The target was nitrogen regulatory protein P-II from Alphaproteobacteria.

Target sequence: MDSPLRKLTLVCPKSIQPTVLDTLDAIDPPLPGYTSHDGLGHGSSMDLASTAEKVKGAMKVFTVLMVLPENAIPLVLETIRQACPRRQISYWIEPVLDFGRLK

Starting nanobody, numbered sequentially along the chain: QVQLQESGGGLVQPGGSLRLSCAASGFTFSNYGMSWVRQAPGEGREWVSYISKMGYLIYYADSVKGRFTIARDNVKNTLYLLMDSLKSDDTAVYYCARSAVLKSSEKISFTADVWGQGTQVTVSS

The predicted pose of the binder on its target:
């Protein structure tokens, strides 16, 4: 693959975490790997928040970060869309200047 | 020793229903996605349906959407295909397959590394 590397970031409601992870793990050959973390989101997605989240003014979110070839991103996004129809998932794509592993 | 065994095929009239089952053994069923794939005489294999290991990603071919339902029972190590409103075009051998989403495709497509023997479904008046 000669496609340039990109960083894809997904921010998902915490409630759909099992769905997102199940979907990413379904892809073969496996994605190069991803890092994830929990967080609290603020902003326009509060309509999907639970009653407790509305009281706090923040929604529980789950963030996934991955570096992958640009040409693989449409498949990842389409697969997640298939698994999570009508769900609020924010994403963005960033250039990657270099990627590697240190010994 | 990794095995998939389909059952539940048969002869049915148009508009009828069938339930296919696939028993899995020799591997940890709950760690793998699964598919139903069919092959009509003289034709290539067609991916009918896919279900991910936890059941959250489900795919159906356009030709069967709204008529077929895939399900899995990770306790019984069994994959199911409920087929309703059957048509003559559904006549085929149906295979259970251990499968995954193929990364290199621009469209969602699937690959498989373990196949069952198949079960014949015939829809005929």
């Amino acid at each position: 693959m000669d496609s340039p590397l990109r960083k894809l970031t997904l921010v998902c409601p915490k409630s759909i975490q099992p769905t997102v992870l199940d979907t990413l793990d379904a892809i073969d050959p496996p994605l190069p790997g991803y890092t994830s973390h929990d967080g609290l989101g603020h902003g326009s997605s509060m309509d999907l928040a639970s009653t407790a989240e509305k009281v706090k003014g923040a929604m529980k979110v789950f963030t996934v970060l991955m570096v992958l070839p640009e040409n693989a991103i449409p498949l990842v996004l389409e697969t997640i869309r298939q698994a999570c129809p009508r769900r609020q998932i924010s994403y963005w794509i960033e250039p990657v200047l270099d990627f590697g592993r240190l010994k | 020793q990794v095995q998939l065994q389909e059952s539940g095929g048969g002869l049915v009239q148009p508009g009828g229903s069938l339930r296919l089952s696939c028993a899995a053994s020799g591997f940890t069923f709950s760690n793998y996605g699964m598919s139903w794939v069919r092959q009509a005489p003289g034709e290539g294999r067609e991916w009918v349906s896919y279900i991910s290991k936890m059941g959250y990603l489900i795919y159906y071919a356009d030709s069967v959407k709204g008529r077929f339902t895939i399900a899995r029972d990770n306790v019984k190590n069994t994959l199911y295909l409920l087929m309703d409103s059957l048509k003559s075009d559904d006549t085929a051998v149906y295979y259970c397959a251990r499968s995954a989403v193929l990364k290199s495709s621009e469209k969602i497509s699937f690959t498989a590394d373990v196949w069952g023997q198949g079960t014949q479904v015939t829809v005929s008046s």

Binding was never measured; all structures and outcomes here were computed predictions.

## Variant 1: position 103

The first replacement was K to L at position 103, in CDR3, and the variant was predicted to bind more tightly than the starting design. The lysine had lain against target I27 and P29 and hydrogen bonded to the backbone of P30. Leucine kept a backbone hydrogen bond with target D28 and settled among I27, L31, A72 and L75, a nonpolar patch that probably suited it better than a charged residue. L103 was carried forward.

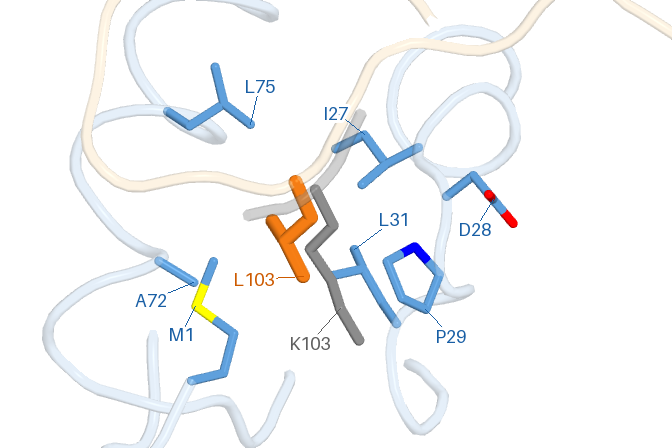
K (gray) to L (orange) at position 103, with target residues including I27, L31, A72 and L75 in blue. Dashes in these pictures mark polar contacts in a single prediction; a bond that most other predictions lack is treated as absent in the text.

## Variant 2: position 54

Put simply, M to Y at position 54, in CDR2, made the modelled binder stick far less tightly. Methionine had rested on target D22 and hydrogen bonded to it through the backbone. With tyrosine, no reliable complex emerged; perhaps the rigid ring fitted poorly where a flexible chain had been.

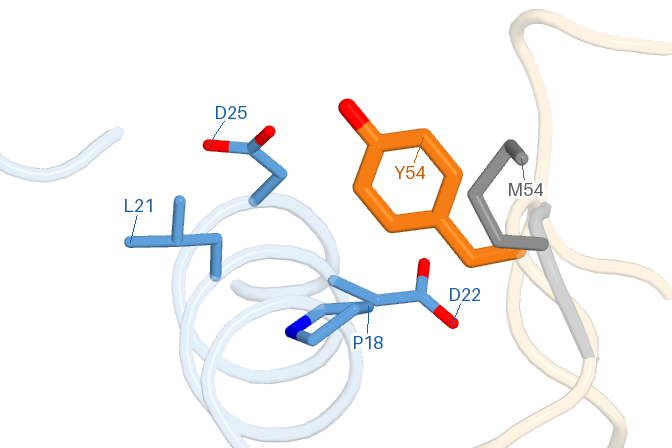
M to Y at position 54, laid onto the earlier pose beside target P18, L21, D22 and D25.

## Variant 3: position 108

Here I to P at position 108, in CDR3, lowered predicted binding. Isoleucine had covered L75, E78, T79 and Q82 along a target helix, whereas proline reached only Q82. The lost packing was a likely cause.

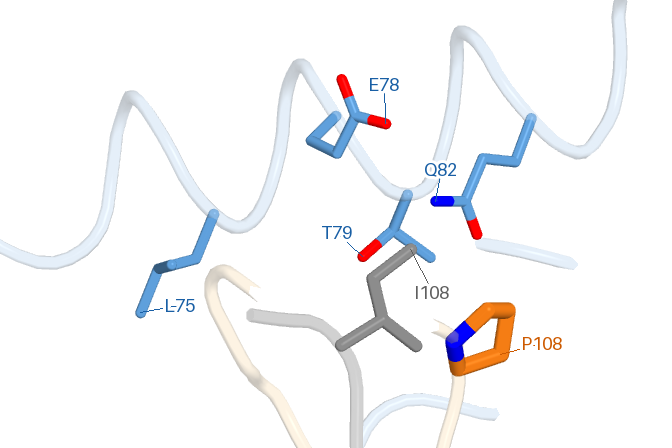
I to P at position 108, with target L75, E78, T79 and Q82.

## Variant 4: position 100

Swapping A to L at position 100, in CDR3, left a much weaker predicted binder. Both residues touched target D28, but binder L57, V101 and I108 lost contact with target Q82, I27 and E78, respectively. Extra nonpolar bulk beside an acid may have disturbed the surrounding fit.

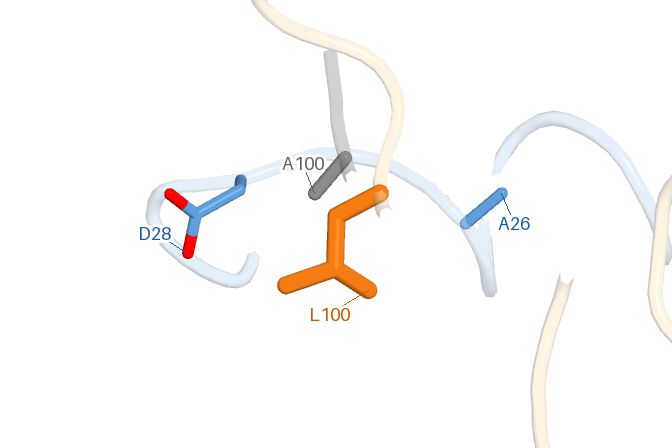
A to L at position 100, with target D28.

## Variant 5: position 105

The prediction placed S to V at position 105, in CDR3, below the best design so far. Either side chain met target N71, and binder L57 lost its contact with target Q82. These small differences did not clearly explain the decline.

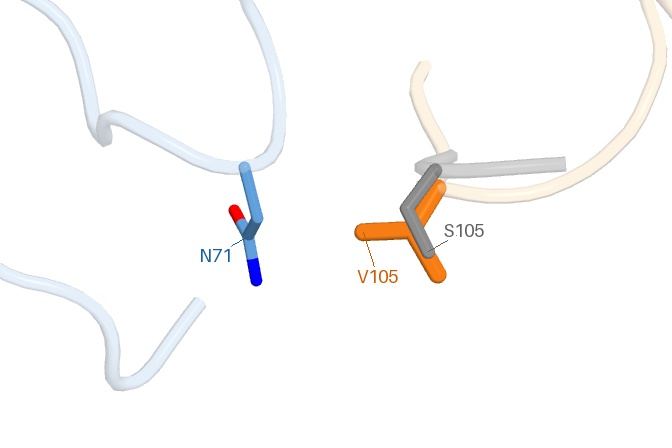
S to V at position 105, with target N71.

## Variant 6: positions 50, 102, 104 and 105

This variant combined Y to N at position 50, L to I at 102, S to G at 104 and S to R at 105. Its complex was predicted to be far weaker than that of the best design so far. In CDR2, Y50 had grazed target A26, while the three CDR3 residues had lain near target D28, N71 and L75. The variant could not be placed reliably, and no single replacement could be blamed.

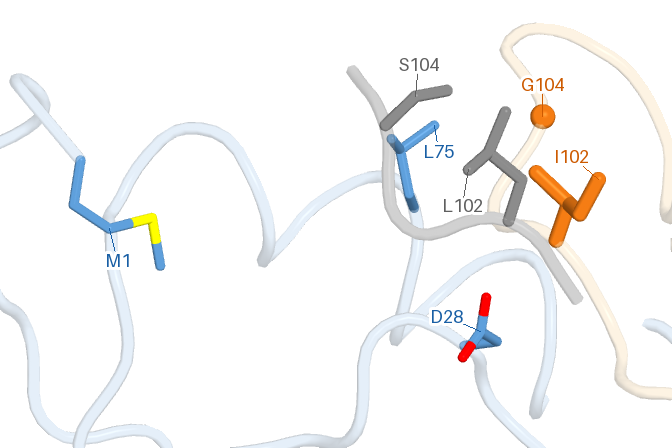
L to I at position 102 and S to G at 104, with target M1, D28 and L75.

## Variant 7: positions 31, 54, 99 and 108

Together, N to D at position 31, M to S at 54, S to A at 99 and I to F at 108 made the modelled binder hold much less tightly. Binder N31 (CDR1) and S99 (CDR3) had made no lasting contact, whereas M54 and I108 had each met a target helix. Those two were the likelier culprits, but the new geometry was too uncertain to tell.

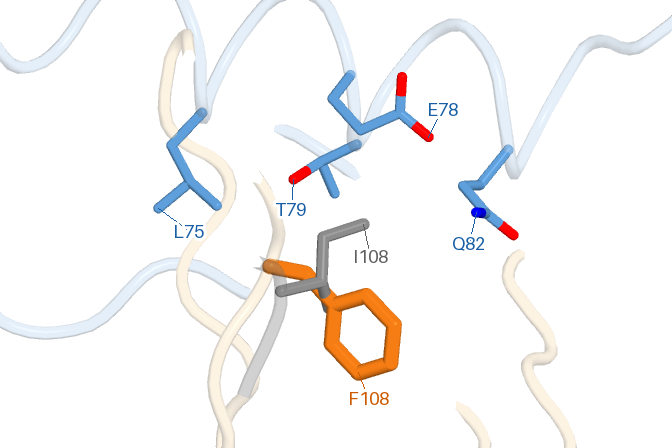
I to F at position 108, laid onto the earlier pose beside target L75, E78, T79 and Q82.

## Variant 8: position 52

Here S to Y at position 52, in CDR2, sharply lowered predicted binding. Serine had hydrogen bonded to target D22, and the variant found no dependable placement. Tyrosine carries its hydroxyl much farther from the backbone, probably too far to make the same bond.

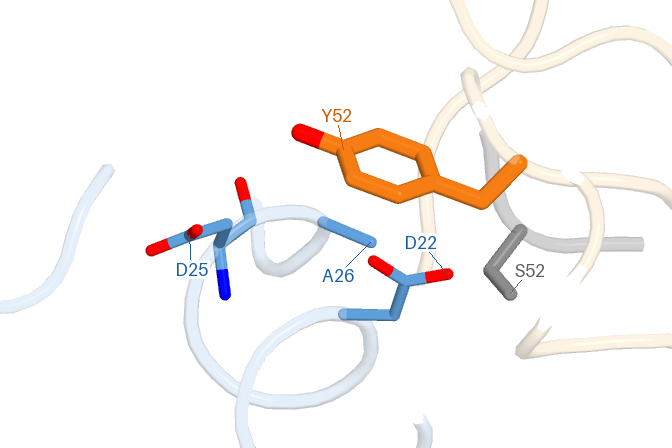
S to Y at position 52, with target D22, D25 and A26.

## Variant 9: positions 50, 101, 103 and 104

Swapping Y to T at position 50, V to T at 101, L to I at 103 and S to N at 104 left a far weaker predicted binder. The nanobody shifted, and the paired backbone bonds to target A26 and D28 passed from position 101 to 103. Binder I103 lay on target A26 and T79, away from the patch leucine had occupied, and binder G55 lost its bond to target D22. Any of these changes could have contributed.

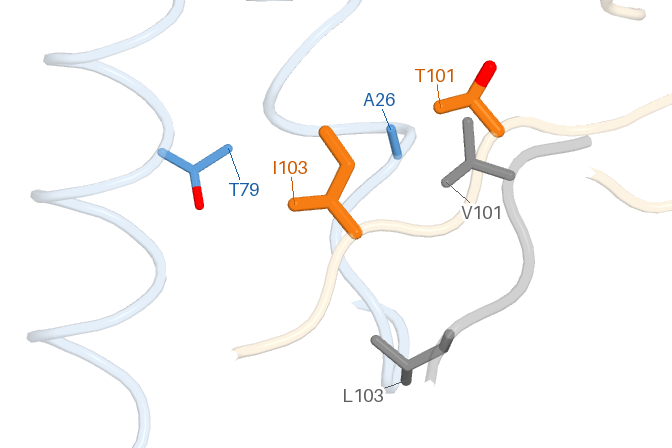
L to I at position 103 and V to T at 101, with the old binder laid onto the new pose beside target A26 and T79.

## Variant 10: position 56

The prediction placed Y to G at position 56, in CDR2, above the best design so far. Tyrosine had leaned on target P18, T19 and D22. Glycine gave up that packing, kept the backbone bond to D22 and added one to T19. The binder shifted, bringing its S52 against target D22 and its M54 against target P18 and L21. Glycine's small size and flexibility may have let the loop sit closer to this helix.

In the new arrangement, binder L57 left target Q82 and A83, and binder V101 only brushed target A26. Binder L103 now rested on target A26 and T79, with backbone bonds to A26 and D28. G56 was carried forward with L103.

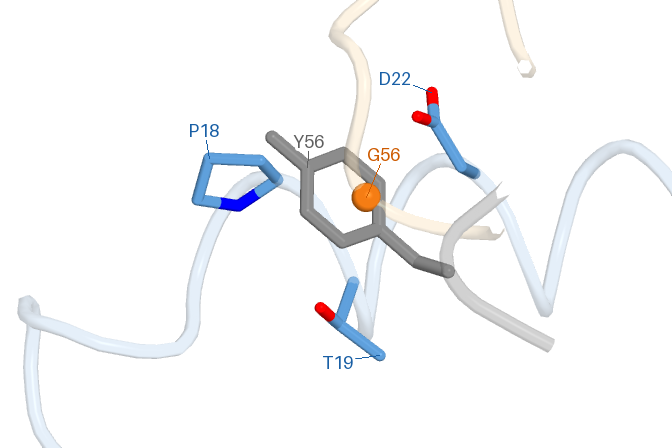
Y to G at position 56, with target P18, T19 and D22.

## Variant 11: positions 55, 57, 102 and 103

With G to P at position 55, L to I at 57, L to M at 102 and L to Y at 103, the complex was predicted to be far weaker than that of the best design so far. Binder G55 and L57 had engaged target D22, while L102 and L103 had engaged target D28. No trustworthy structure resulted. Proline lacks a backbone NH and may have broken the bond to D22, though it was not tested alone.

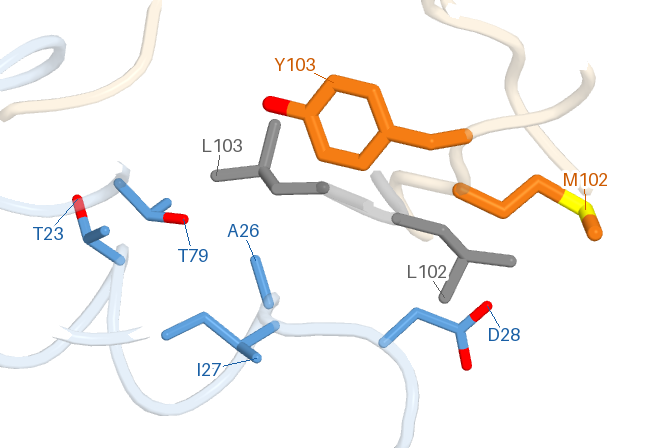
L to Y at position 103 and L to M at 102, laid onto the earlier pose near target A26, D28 and T79.

## Variant 12: position 52

Put simply, S to Y at position 52, now alongside G56, made the modelled binder stick far less tightly. Tyrosine touched target D22, D25 and A26 and traded serine's hydrogen bond with D22 for one with D25. Binder L57 also gained a backbone bond to target D22. The added contacts did not explain the drop, which suggested that serine's compact fit mattered more.

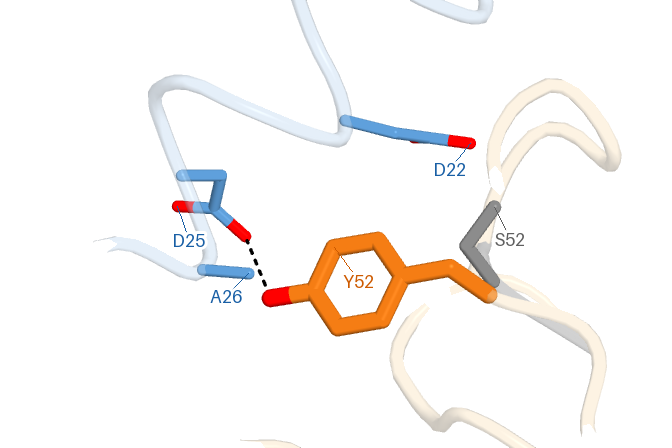
S to Y at position 52, beside target D22, D25 and A26.

## Variant 13: positions 56, 101, 103 and 105

Here G to A at position 56, V to T at 101, L to F at 103 and S to D at 105 greatly lowered predicted binding. Binder V101 and S105 had only skimmed the target, whereas G56 and L103 had supplied backbone bonds. Enlarging those two may have spoiled the fit, but there was no reliable complex to check.

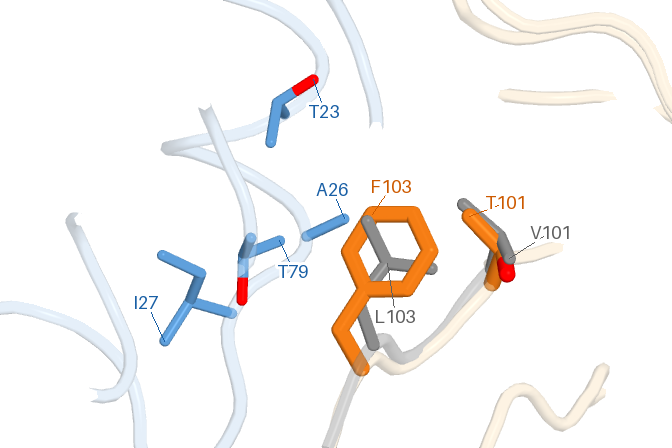
L to F at position 103 and V to T at 101, with target T23, A26, I27 and T79.

## Variant 14: positions 52, 55, 101 and 103

Swapping S to E at position 52, G to H at 55, V to F at 101 and L to F at 103 left a much weaker predicted binder. Its placement was uncertain. Binder S52 and G55 had both bonded to target D22, which glutamate might repel, and the two rings added bulk at positions that had faced target A26. These effects could not be separated.

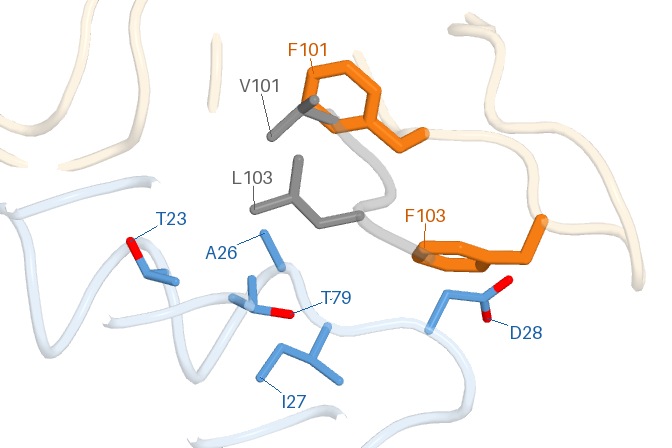
L to F at position 103 and V to F at 101, laid onto the earlier pose near target A26, I27, D28 and T79.

## Variant 15: position 52

The prediction placed S to K at position 52 far below the best design so far. Serine had nestled against target D22 and hydrogen bonded to it; lysine yielded no convincing complex. Even beside an acid, positive charge apparently could not make up for excess length here.

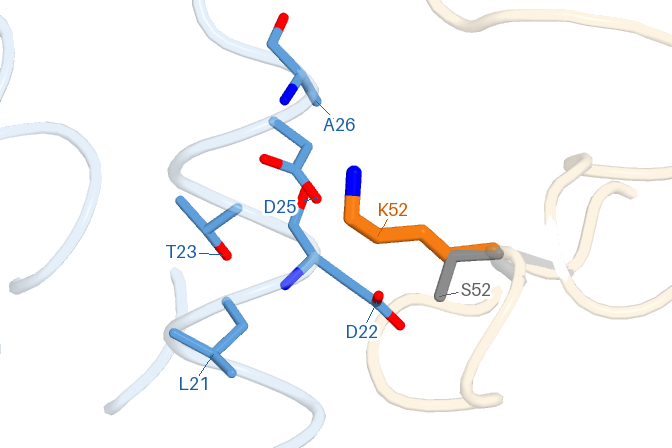
S to K at position 52, laid onto the earlier pose near target D22, D25 and A26.

## Variant 16: positions 54, 99, 102 and 104

This variant combined M to R at position 54, S to A at 99, L to Y at 102 and S to N at 104. It was predicted to bind more tightly than the best design so far. Arginine preserved methionine's contacts with target P18, L21 and D22 and added salt bridges to D22 and D25. Binder Y102 lay on target D28 as leucine had, while binder N104 stayed marginal and A99 made no lasting contact. Binder K53 and L103 gained packing with target D25 and T23, respectively. The salt bridges were a plausible explanation, although no variant isolated them. All four replacements were kept.

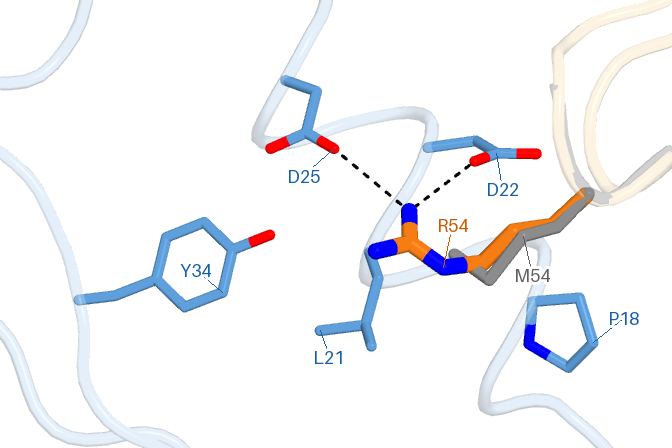
M to R at position 54, with target P18, L21, D22, D25 and Y34.

## What the predictions favored

Variant 16 was the best overall, with a confidently modelled interface and far better predicted binding than the start. It carried R54, G56, A99, Y102, L103 and N104.

Final sequence: QVQLQESGGGLVQPGGSLRLSCAASGFTFSNYGMSWVRQAPGEGREWVSYISKRGGLIYYADSVKGRFTIARDNVKNTLYLLMDSLKSDDTAVYYCARAAVYLNSEKISFTADVWGQGTQVTVSS

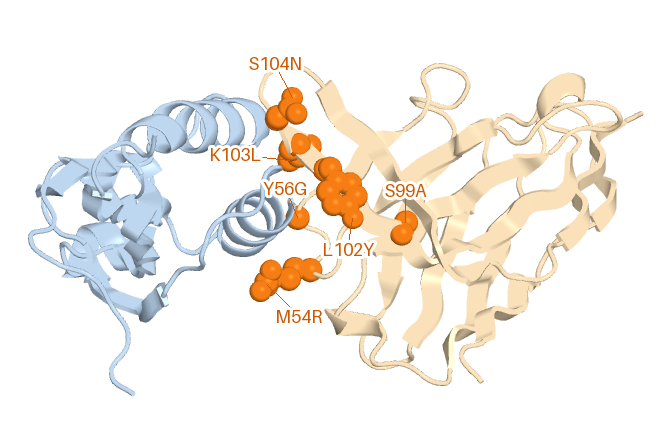
The final complex, with the target pale blue, the binder pale orange and side chains that differ from the start as orange spheres.

The predictions favored a CDR2 fitted closely around target D22 and D25. That meant a small hydrogen-bonding serine at binder position 52, glycines at 55 and 56 bonding through the backbone, and leucine at 57 against D22. Long, positive side chains at 53 and 54 supplied the salt bridges. In CDR3, they favored leucine at 103, its side chain on target T23, A26 and T79 and its backbone bonded to A26 and D28, with binder Y102 also resting on D28.

They disfavored larger residues at binder position 52 and, in the earlier arrangement, tyrosine at 54, leucine at 100, valine at 105 and proline at 108. Replacing G55 or putting an aromatic ring at 103 also accompanied large predicted losses, but those replacements were only tried in combinations.